A run of exposed aromatic side chains at the very end of a protein chain poses an awkward chemical problem. A binder has to cover the greasy rings while accommodating the polar backbone between them and the charged groups nearby. Such was the site on this target, a tyrosine-specific protein phosphatase domain-containing protein from Cyanobacteriota, and the binder was a nanobody. All structures and outcomes described here are predictions from a structural model and have not been tested by experiment.

The target sequence was: MLDLIICGVPEVNDYIDNVDGIISIMNPAWRIYAPQSIDQKKEENRHNVLELEFDDVWAENVELGQELISKDILYEVLDFADNFRDKYGEDGTLLIHCHEGISRSSAIALTILTYLTDDVSEAIEIVNDVRPQAMPNIEVIRVADDILKLEGEFIHQVVNFFYF

The starting nanobody, numbered sequentially along the chain rather than by an antibody scheme, was: QVQLAESGGGLVQAGGSLRLSCAASGRTISSMNVGWFRQAPGKERDFVAGILKQGNAKYYADSVKGRFTITRDNYKNTLYLQMDSLKPEDTAVYYCKGSWYDSLSGLKVSVWGQGTLVTVSS

The two are predicted to dock like this:
């Protein structure tokens, strides 16, 4: 089983020496505030690090200068997940972080796990086990539901479990 | 301390309408994910409708879509459930729930109301 770590910026350095891959999520133009240890991992093997920039917003509240999650960003995530699985199999450790490790990182984790396992309820169980305070960004889940052709099932289960 | 208080339950004939209210205190209703659940005798508590803080999106159980409408009034700090075209199978105790991430404690927090009975007679 893929080993998963979900955390915020302050916690990255607690784990980074023991992970095989990293997905680093920051607000646009805030990359300089990401932990410098991620840069060292990129220099070792940049294919093990995916850097994403989007704001923790949704379609109804996005303001000028903020960026929503997009299908293009999620396609990068799925491609990274495929390559990570091909390289490390079920023995790999993947760290996914955002600012607090609550909303964006948990939603990306759910997307990857649902994609790799084809099982929404298993993905929910895993994320809840490793990050019980998760409250996944629903805009990410909505876009992922569409890409994965889940016809609202991903949204329904995630909202019901984490929010209601 | 955050509290939720439901009201508006009662007895109504099939095809009728009823409006439930959930008054919140101790926290603004716009800062919570809020929803309605119901529990029929001998059944588990089931989701009815909800409004997410994120996105203000509304979600409905399939059994109530088109018949029930969830709204909130930030001025009155109150969540509503308008129930139209009521059926005997809508008979249940209806509960209001609020949840949020408390950044000070680092915990996900939730609170339930005490419930209000809705009986739909045929």
């Amino acid at each position: 089983m893929l080993d998963l770590i979900i955390c915020g910026v302050p916690e990255v350095n607690d784990y980074i020496d023991n992970v095989d891959g990293i997905i680093s999520i920051m607000n646009p133009a805030w990359r300089i505030y990401a932990p410098q240890s991620i840069d060292q991992k990129k220099e070792e093997n940049r294919h093990n690090v995916l850097e994403l920039e989007f704001d923790d917003v949704w379609a109804e509240n996005v303001e000028l200068g903020q960026e929503l999650i997009s299908k293009d960003i999620l396609y990068e995530v799925l491609d990274f997940a495929d390559n990570f699985r091909d390289k490390y199999g079920e023995d790999g450790t993947l760290l996914i972080h955002c600012h607090e490790g609550i909303s964006r990182s948990s939603a990306i984790a759910l997307t990857i796990l649902t994609y790799l396992t084809d099982d929404v309820s298993e993905a929910i169980e895993i994320v809840n086990d490793v990050r019980p305070q998760a409250m996944p960004n629903i805009e990410v889940i909505r876009v992922a539901d569409d890409i994965l052709k889940l016809e609202g099932e991903f949204i329904h289960q995630v909202v019901n479990f984490f929010y209601f | 301390q955050v509290q939720l208080a439901e009201s508006g339950g009662g007895l109504v004939q099939a095809g009728g309408s009823l409006r439930l209210s959930c008054a919140a205190s101790g926290r603004t209703i716009s800062s919570m994910n809020v929803g309605w659940f119901r529990q029929a005798p001998g059944k588990e508590r089931d989701f009815v409708a909800g409004i997410l803080k994120q996105g203000n999106a509304k979600y409905y159980a399939d059994s109530v879509k088109g018949r029930f409408t969830i709204t909130r009034d930030n001025y009155k700090n109150t969540l509503y459930l308008q129930m139209d075209s009521l059926k005997p199978e809508d008979t249940a105790v209806y509960y209001c729930k609020g949840s949020w991430y408390d950044s000070l404690s680092g915990l996900k927090v939730s609170v339930w109301g005490q419930g209000t009975l809705v009986t739909v007679s045929s």

At the outset, the nanobody's framework residues Phe37 and Phe47 lay against the target's terminal Phe164. CDR1 touched the target's Tyr163, CDR2 stretched from that aromatic tail across to Ile138 and Trp58, and CDR3 met both the tail and the target segment from Gln133 to Met135.

The first variant combined I51Y and L52S in CDR2 and was expected to hurt. The nanobody's Ile51 had only grazed the target's Phe164, whereas Leu52 had nestled among Ile138, Val159, Tyr163 and Phe164. The mutant could not be placed reliably on the target. A small polar serine is a plausible misfit in such a greasy spot, though the bulky new tyrosine may have contributed.

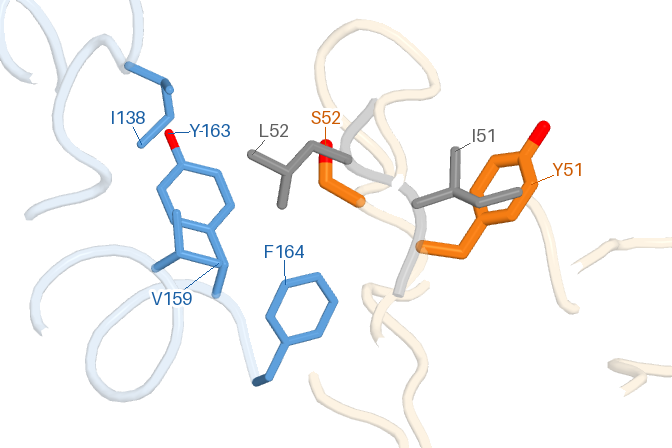
L52S and I51Y near the target's Ile138, Val159, Tyr163 and Phe164, with old side chains in gray, new ones in orange and target residues in blue. In every panel, a dashed line is a polar contact in that particular model; the discussion ignores those that don't recur across predictions.

G55K in CDR2 with K108M in CDR3, again on the starting design, was expected to hurt badly. The nanobody's Gly55 had sat at the fringe of the target's Trp58 and Glu60. Lys108 had lain along the target's Gln133 and Met135 and hydrogen bonded to the backbone of Ala134. Methionine keeps much of lysine's length but lacks its charged hydrogen-bond donor. With no dependable binding mode to inspect, however, neither mutation could be singled out.

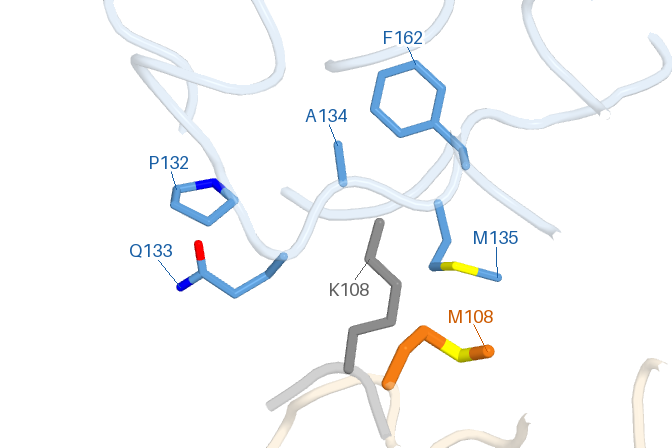
K108M beside the target's Gln133, Ala134 and Met135.

A different pair at the same positions, G55E and K108H, was also expected to hurt, though less severely. Here too the placement was uncertain. Histidine is shorter than lysine and mostly uncharged, so it might not have reached the target's Ala134 backbone, while the new glutamate brought an acid near the target's Glu60. Either could have mattered.

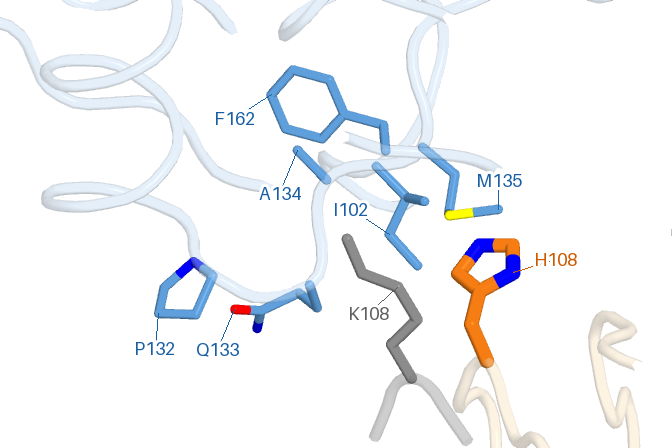
K108H with the target's Gln133, Ala134, Met135 and Phe162.

N33M, alone in CDR1, was expected to do considerable harm. The nanobody's Asn33 had rested against the target's Tyr163, and with methionine there the complex had no trustworthy arrangement. Methionine often suits an aromatic neighbor, so I would infer that the longer side chain lacked room, or that the compact amide had helped to shape the nanobody's own surface.

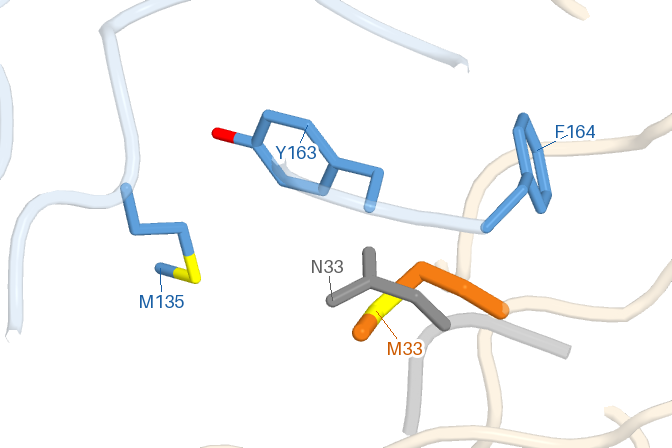
N33M next to the target's Met135, Tyr163 and Phe164.

Pairing K97G with K108E in CDR3 was expected to hurt greatly. The nanobody's Lys97 had leaned on the target's Phe164 and hydrogen bonded to its backbone, and Lys108 had bonded to the backbone of Ala134. No convincing complex emerged without them. The free end of a chain carries a negative charge, so removing two positive charges and adding an acid was probably a poor match for the target's tail.

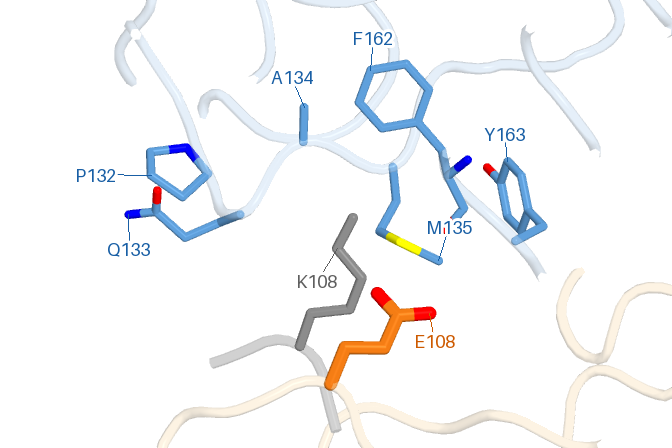
K108E near the target's Gln133, Ala134, Met135 and Tyr163.

G55D in CDR2 was expected to help, and it became the best design so far. Where glycine had scarcely reached the target, aspartate formed a salt bridge with the target's Arg142. It also pressed against the target's Glu60, an unfavorable meeting of like charges, and the nanobody lost the contacts of Tyr59 with Ile155 and of Lys108 with Gln133. The salt bridge apparently outweighed these costs. The earlier glutamate at this position had come with a second mutation, so the two acids could not be compared fairly.

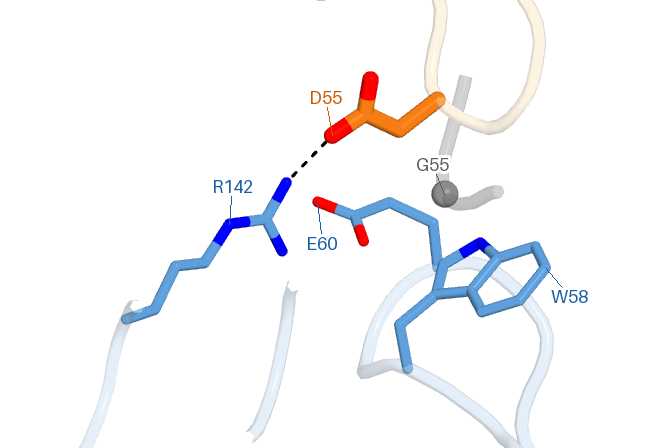
G55D among the target's Trp58, Glu60 and Arg142.

With Asp55 carried forward, Y59T in CDR2 was expected to hurt substantially. The nanobody's Tyr59 had covered the target's Val159 and Phe164, and the threonine variant could not be positioned with confidence. Threonine keeps a hydroxyl but has neither the reach nor the flat face of the ring, which was probably needed to bridge the target's helix and terminal residue.

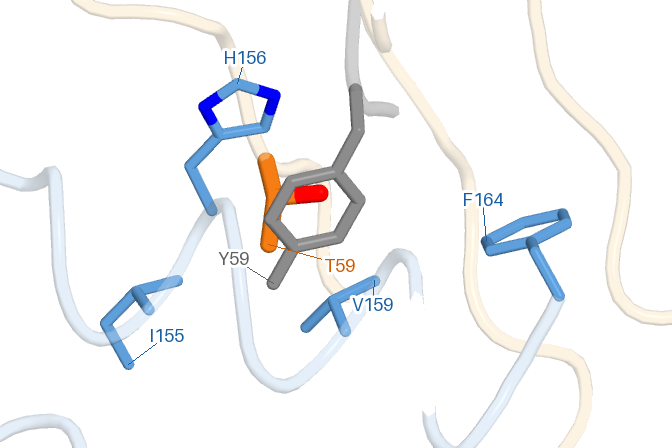
Y59T facing the target's Ile155, His156, Val159 and Phe164.

T28A in CDR1 was expected to make little difference and was not kept. Neither threonine nor alanine made a lasting contact with the target, as befits a position outside the interface.

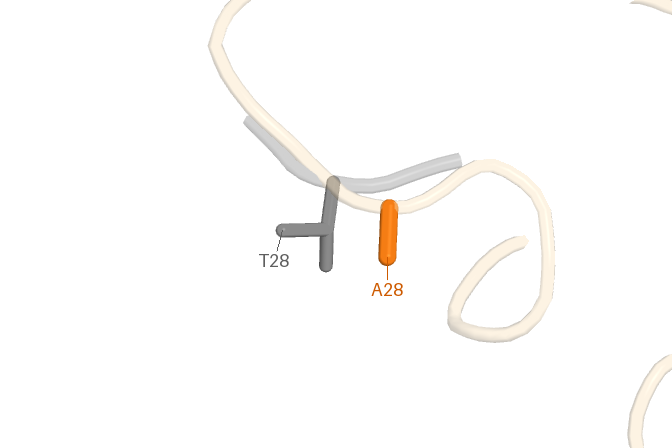
T28A, with no target residue close enough to be drawn.

For Q54I in CDR2, the expectation was likewise neutral. In the best design so far, the nanobody's Gln54 lay against the target's Trp58. Isoleucine kept that contact and reached Ile138 and Tyr163 as well, and a backbone hydrogen bond appeared between the nanobody's Tyr60 and the target's His156. These additions brought no evident benefit, a reminder that more contact need not mean a better design. Glutamine stayed.

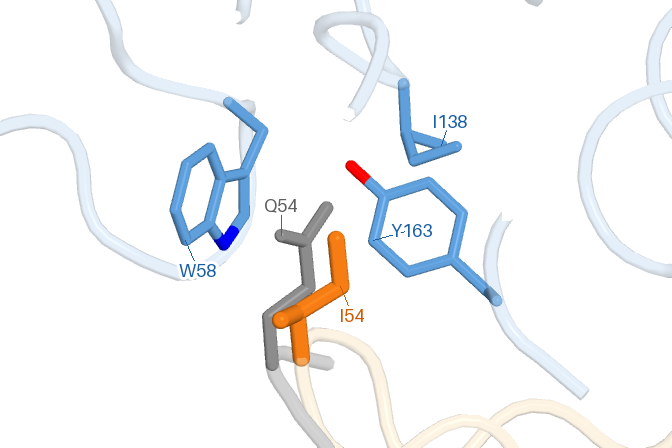
Q54I with the target's Trp58, Ile138 and Tyr163.

Q54R together with S99A in CDR3 was expected to hurt. Arginine lay against the target's Trp58 much as glutamine had. The nanobody's Ser99 had hydrogen bonded to the backbone of the target's Tyr163, whereas alanine merely touched Phe164. The lost hydroxyl was the more visible change, but this variant alone could not apportion the blame.

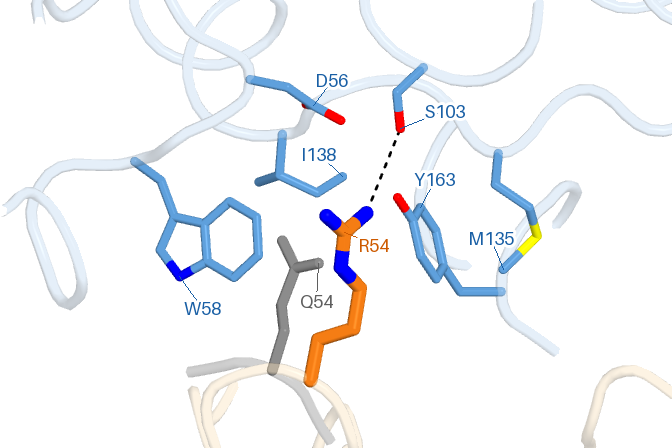
Q54R near the target's Asp56, Trp58, Ile138 and Tyr163.

Harm was also expected from S99Y. Tyrosine traded the serine's backbone hydrogen bond for contact with the target's Met135 and Tyr163. Elsewhere, the nanobody's Gln54 gained a hydrogen bond to Tyr163 and Lys108 returned to Gln133, but Lys97 no longer leaned on Phe164. The large ring may have disturbed the seating of the target's tail, at a cost that the new contacts did not repay.

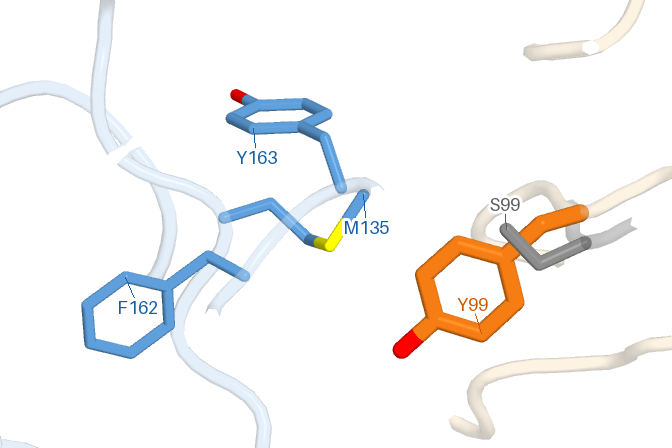
S99Y beside the target's Met135, Phe162 and Tyr163.

A variant carrying Q54R and K108L was expected to hurt as well. The nanobody's Gln54 had been touching the target's Trp58 and Lys108 its Met135, and after the change no reliable placement was found. Leucine might seem a natural partner for methionine, so the result hinted that lysine offered more than a greasy stem, although the arginine remained a possible contributor.

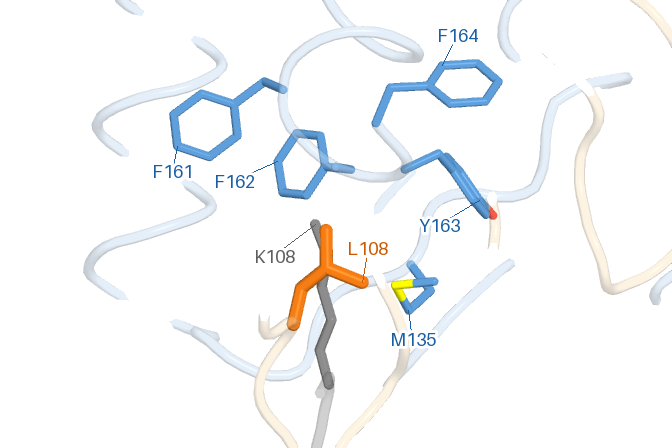
K108L with the target's Met135, Phe161, Tyr163 and Phe164.

A57S in CDR2 combined with Y101P in CDR3 was expected to help greatly, and this variant became the best design so far. The nanobody's Ala57 had made no persistent contact, but serine hydrogen bonded to the target's Arg142, already the partner of Asp55. Tyr101 had touched the target's Ile102 and Met135, whereas proline had no regular partner.

The contacts of the rest of CDR3 shifted too. Leu107 settled against the target's Pro132 and Gln133, Lys108 gained a hydrogen bond to the backbone of Phe161, and Ser99 lost its bond to Tyr163. Proline restricts the backbone and may have favored a better-fitting loop, but its share could not be separated from that of the serine. Both mutations were carried forward.

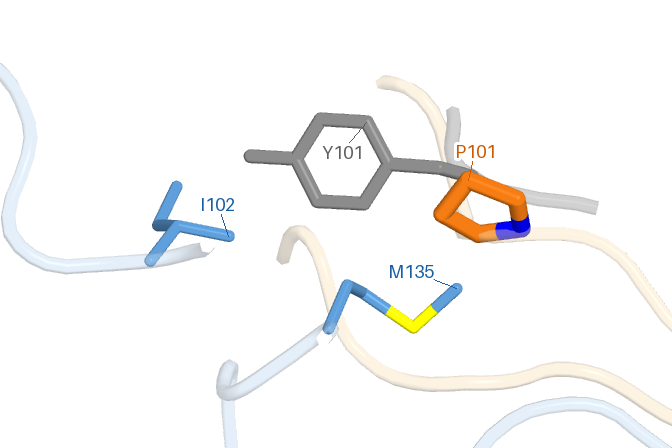
Y101P near the target's Ile102 and Met135.

On this new background, K97L with K108Y was expected to hurt severely. The nanobody's Lys97 had been hydrogen bonding to the backbone of the target's Phe164, and Lys108 to the backbone of both Phe161 and Phe164. Their replacement left no credible binding mode. Leucine and tyrosine look well suited to an aromatic tail, but the lysines seem to have been recognizing its backbone oxygens, a job for which long, positively charged donors are better equipped.

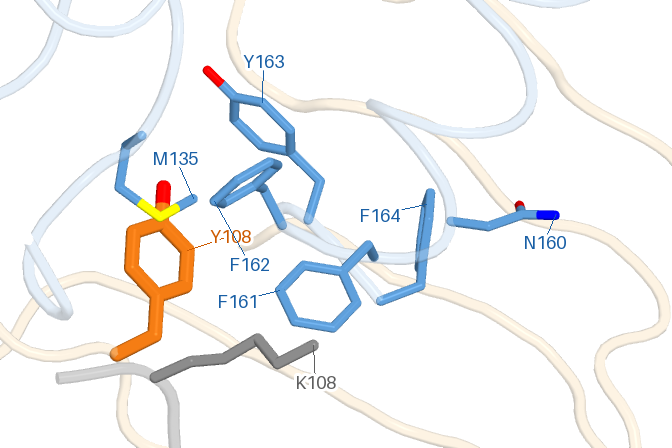
K108Y alongside the target's Asn160, Phe161, Tyr163 and Phe164.

A large setback was expected from G106D and K108E, both in CDR3. The nanobody's Gly106 had just brushed the target's Gln133, and aspartate found no stable partner. Glutamate at 108 touched the target's Met135 but could not donate the lysine's hydrogen bonds, and Leu107 slipped off Pro132. Charge reversal near the target's chain end was a likely cause, though losing a flexible glycine could also have distorted the loop.

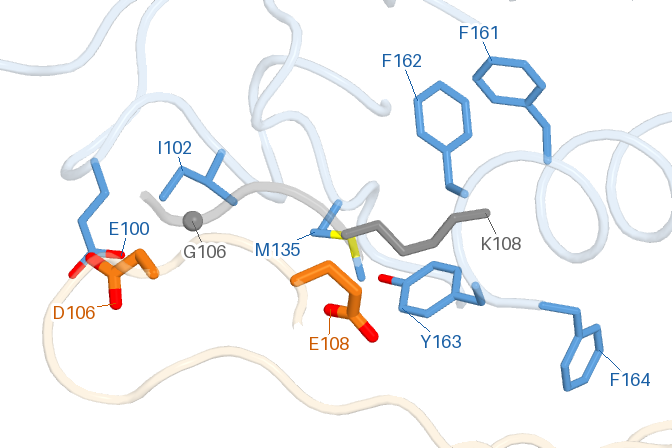
K108E and G106D with the target's Glu100, Met135, Phe161 and Phe164.

Q54R on its own was expected neither to help nor to hurt, and it was not adopted. Arginine preserved the contact with the target's Trp58 and added hydrogen bonds to the target's Asn61 and the backbone of Asp56. As with isoleucine, extra contacts at this position brought no clear return. The result suggested that S99A and K108L had caused the earlier losses in their pairings with Q54R, although those had been tested on a different background.

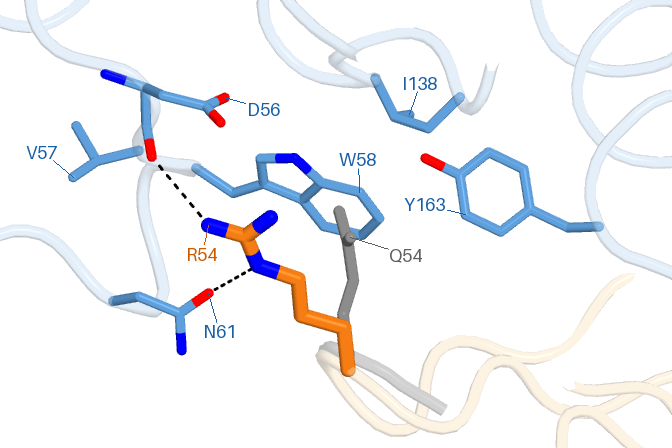
Q54R among the target's Asp56, Trp58 and Asn61.

L107A in CDR3 was expected to hurt. The nanobody's Leu107 had covered the target's Pro132 and Gln133, which alanine was too short to hold, and a new contact between Gln54 and the target's Ile138 did not compensate. The leucine's nonpolar bulk evidently helped to anchor this side of the loop.

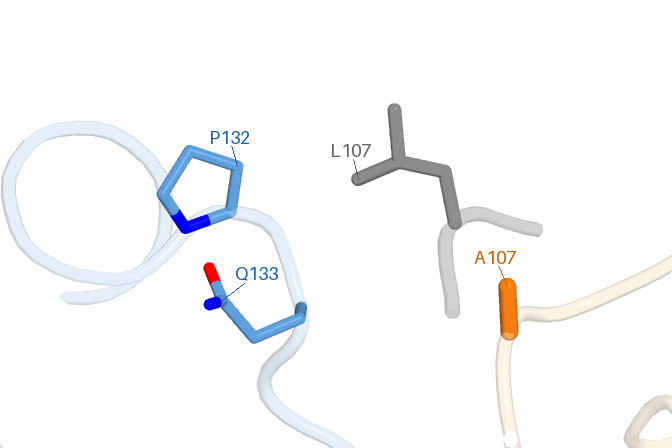
L107A opposite the target's Pro132 and Gln133.

The best design overall carried G55D, A57S and Y101P. It was predicted to be far better than the start, with moderate confidence in its modelled interface.

Its sequence was: QVQLAESGGGLVQAGGSLRLSCAASGRTISSMNVGWFRQAPGKERDFVAGILKQDNSKYYADSVKGRFTITRDNYKNTLYLQMDSLKPEDTAVYYCKGSWPDSLSGLKVSVWGQGTLVTVSS

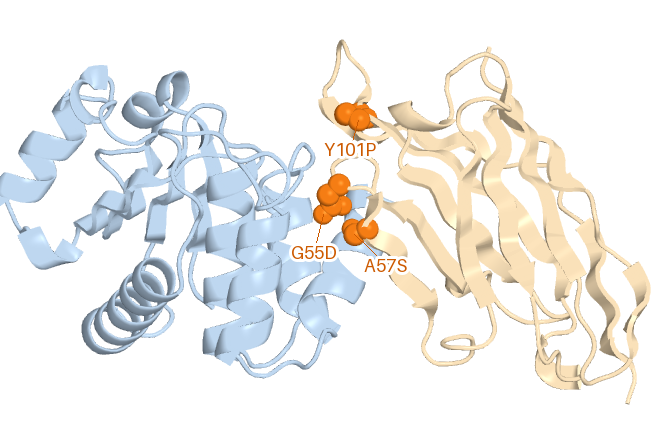
The final complex, with the target in pale blue, the nanobody in pale orange and the side chains that differ from the start as orange spheres.

Taken together, the predictions favored a binder that held the target's tail by both its rings and its backbone. Around the target's Val159, Tyr163 and Phe164, that meant an aromatic ring at nanobody position 59, a compact asparagine at 33 and probably a hydrophobic side chain at 52, supported by the framework's Phe47. For the tail's backbone they favored lysines at 97 and 108. Every variant that replaced either fared worse, although neither was changed alone.

Beyond the tail, the predictions favored an aspartate at nanobody position 55 for the target's Arg142, and a leucine at 107 for its Pro132 and Gln133. Serine at 57, also bonding to Arg142, and proline at 101 were favored as a pair. Positions 28 and 54 tolerated the substitutions tried without gaining from them. The changes to avoid were added bulk at 33 or 99, smaller side chains at 59 or 107, and acidic or hydrophobic replacements for the lysines facing the target's chain end.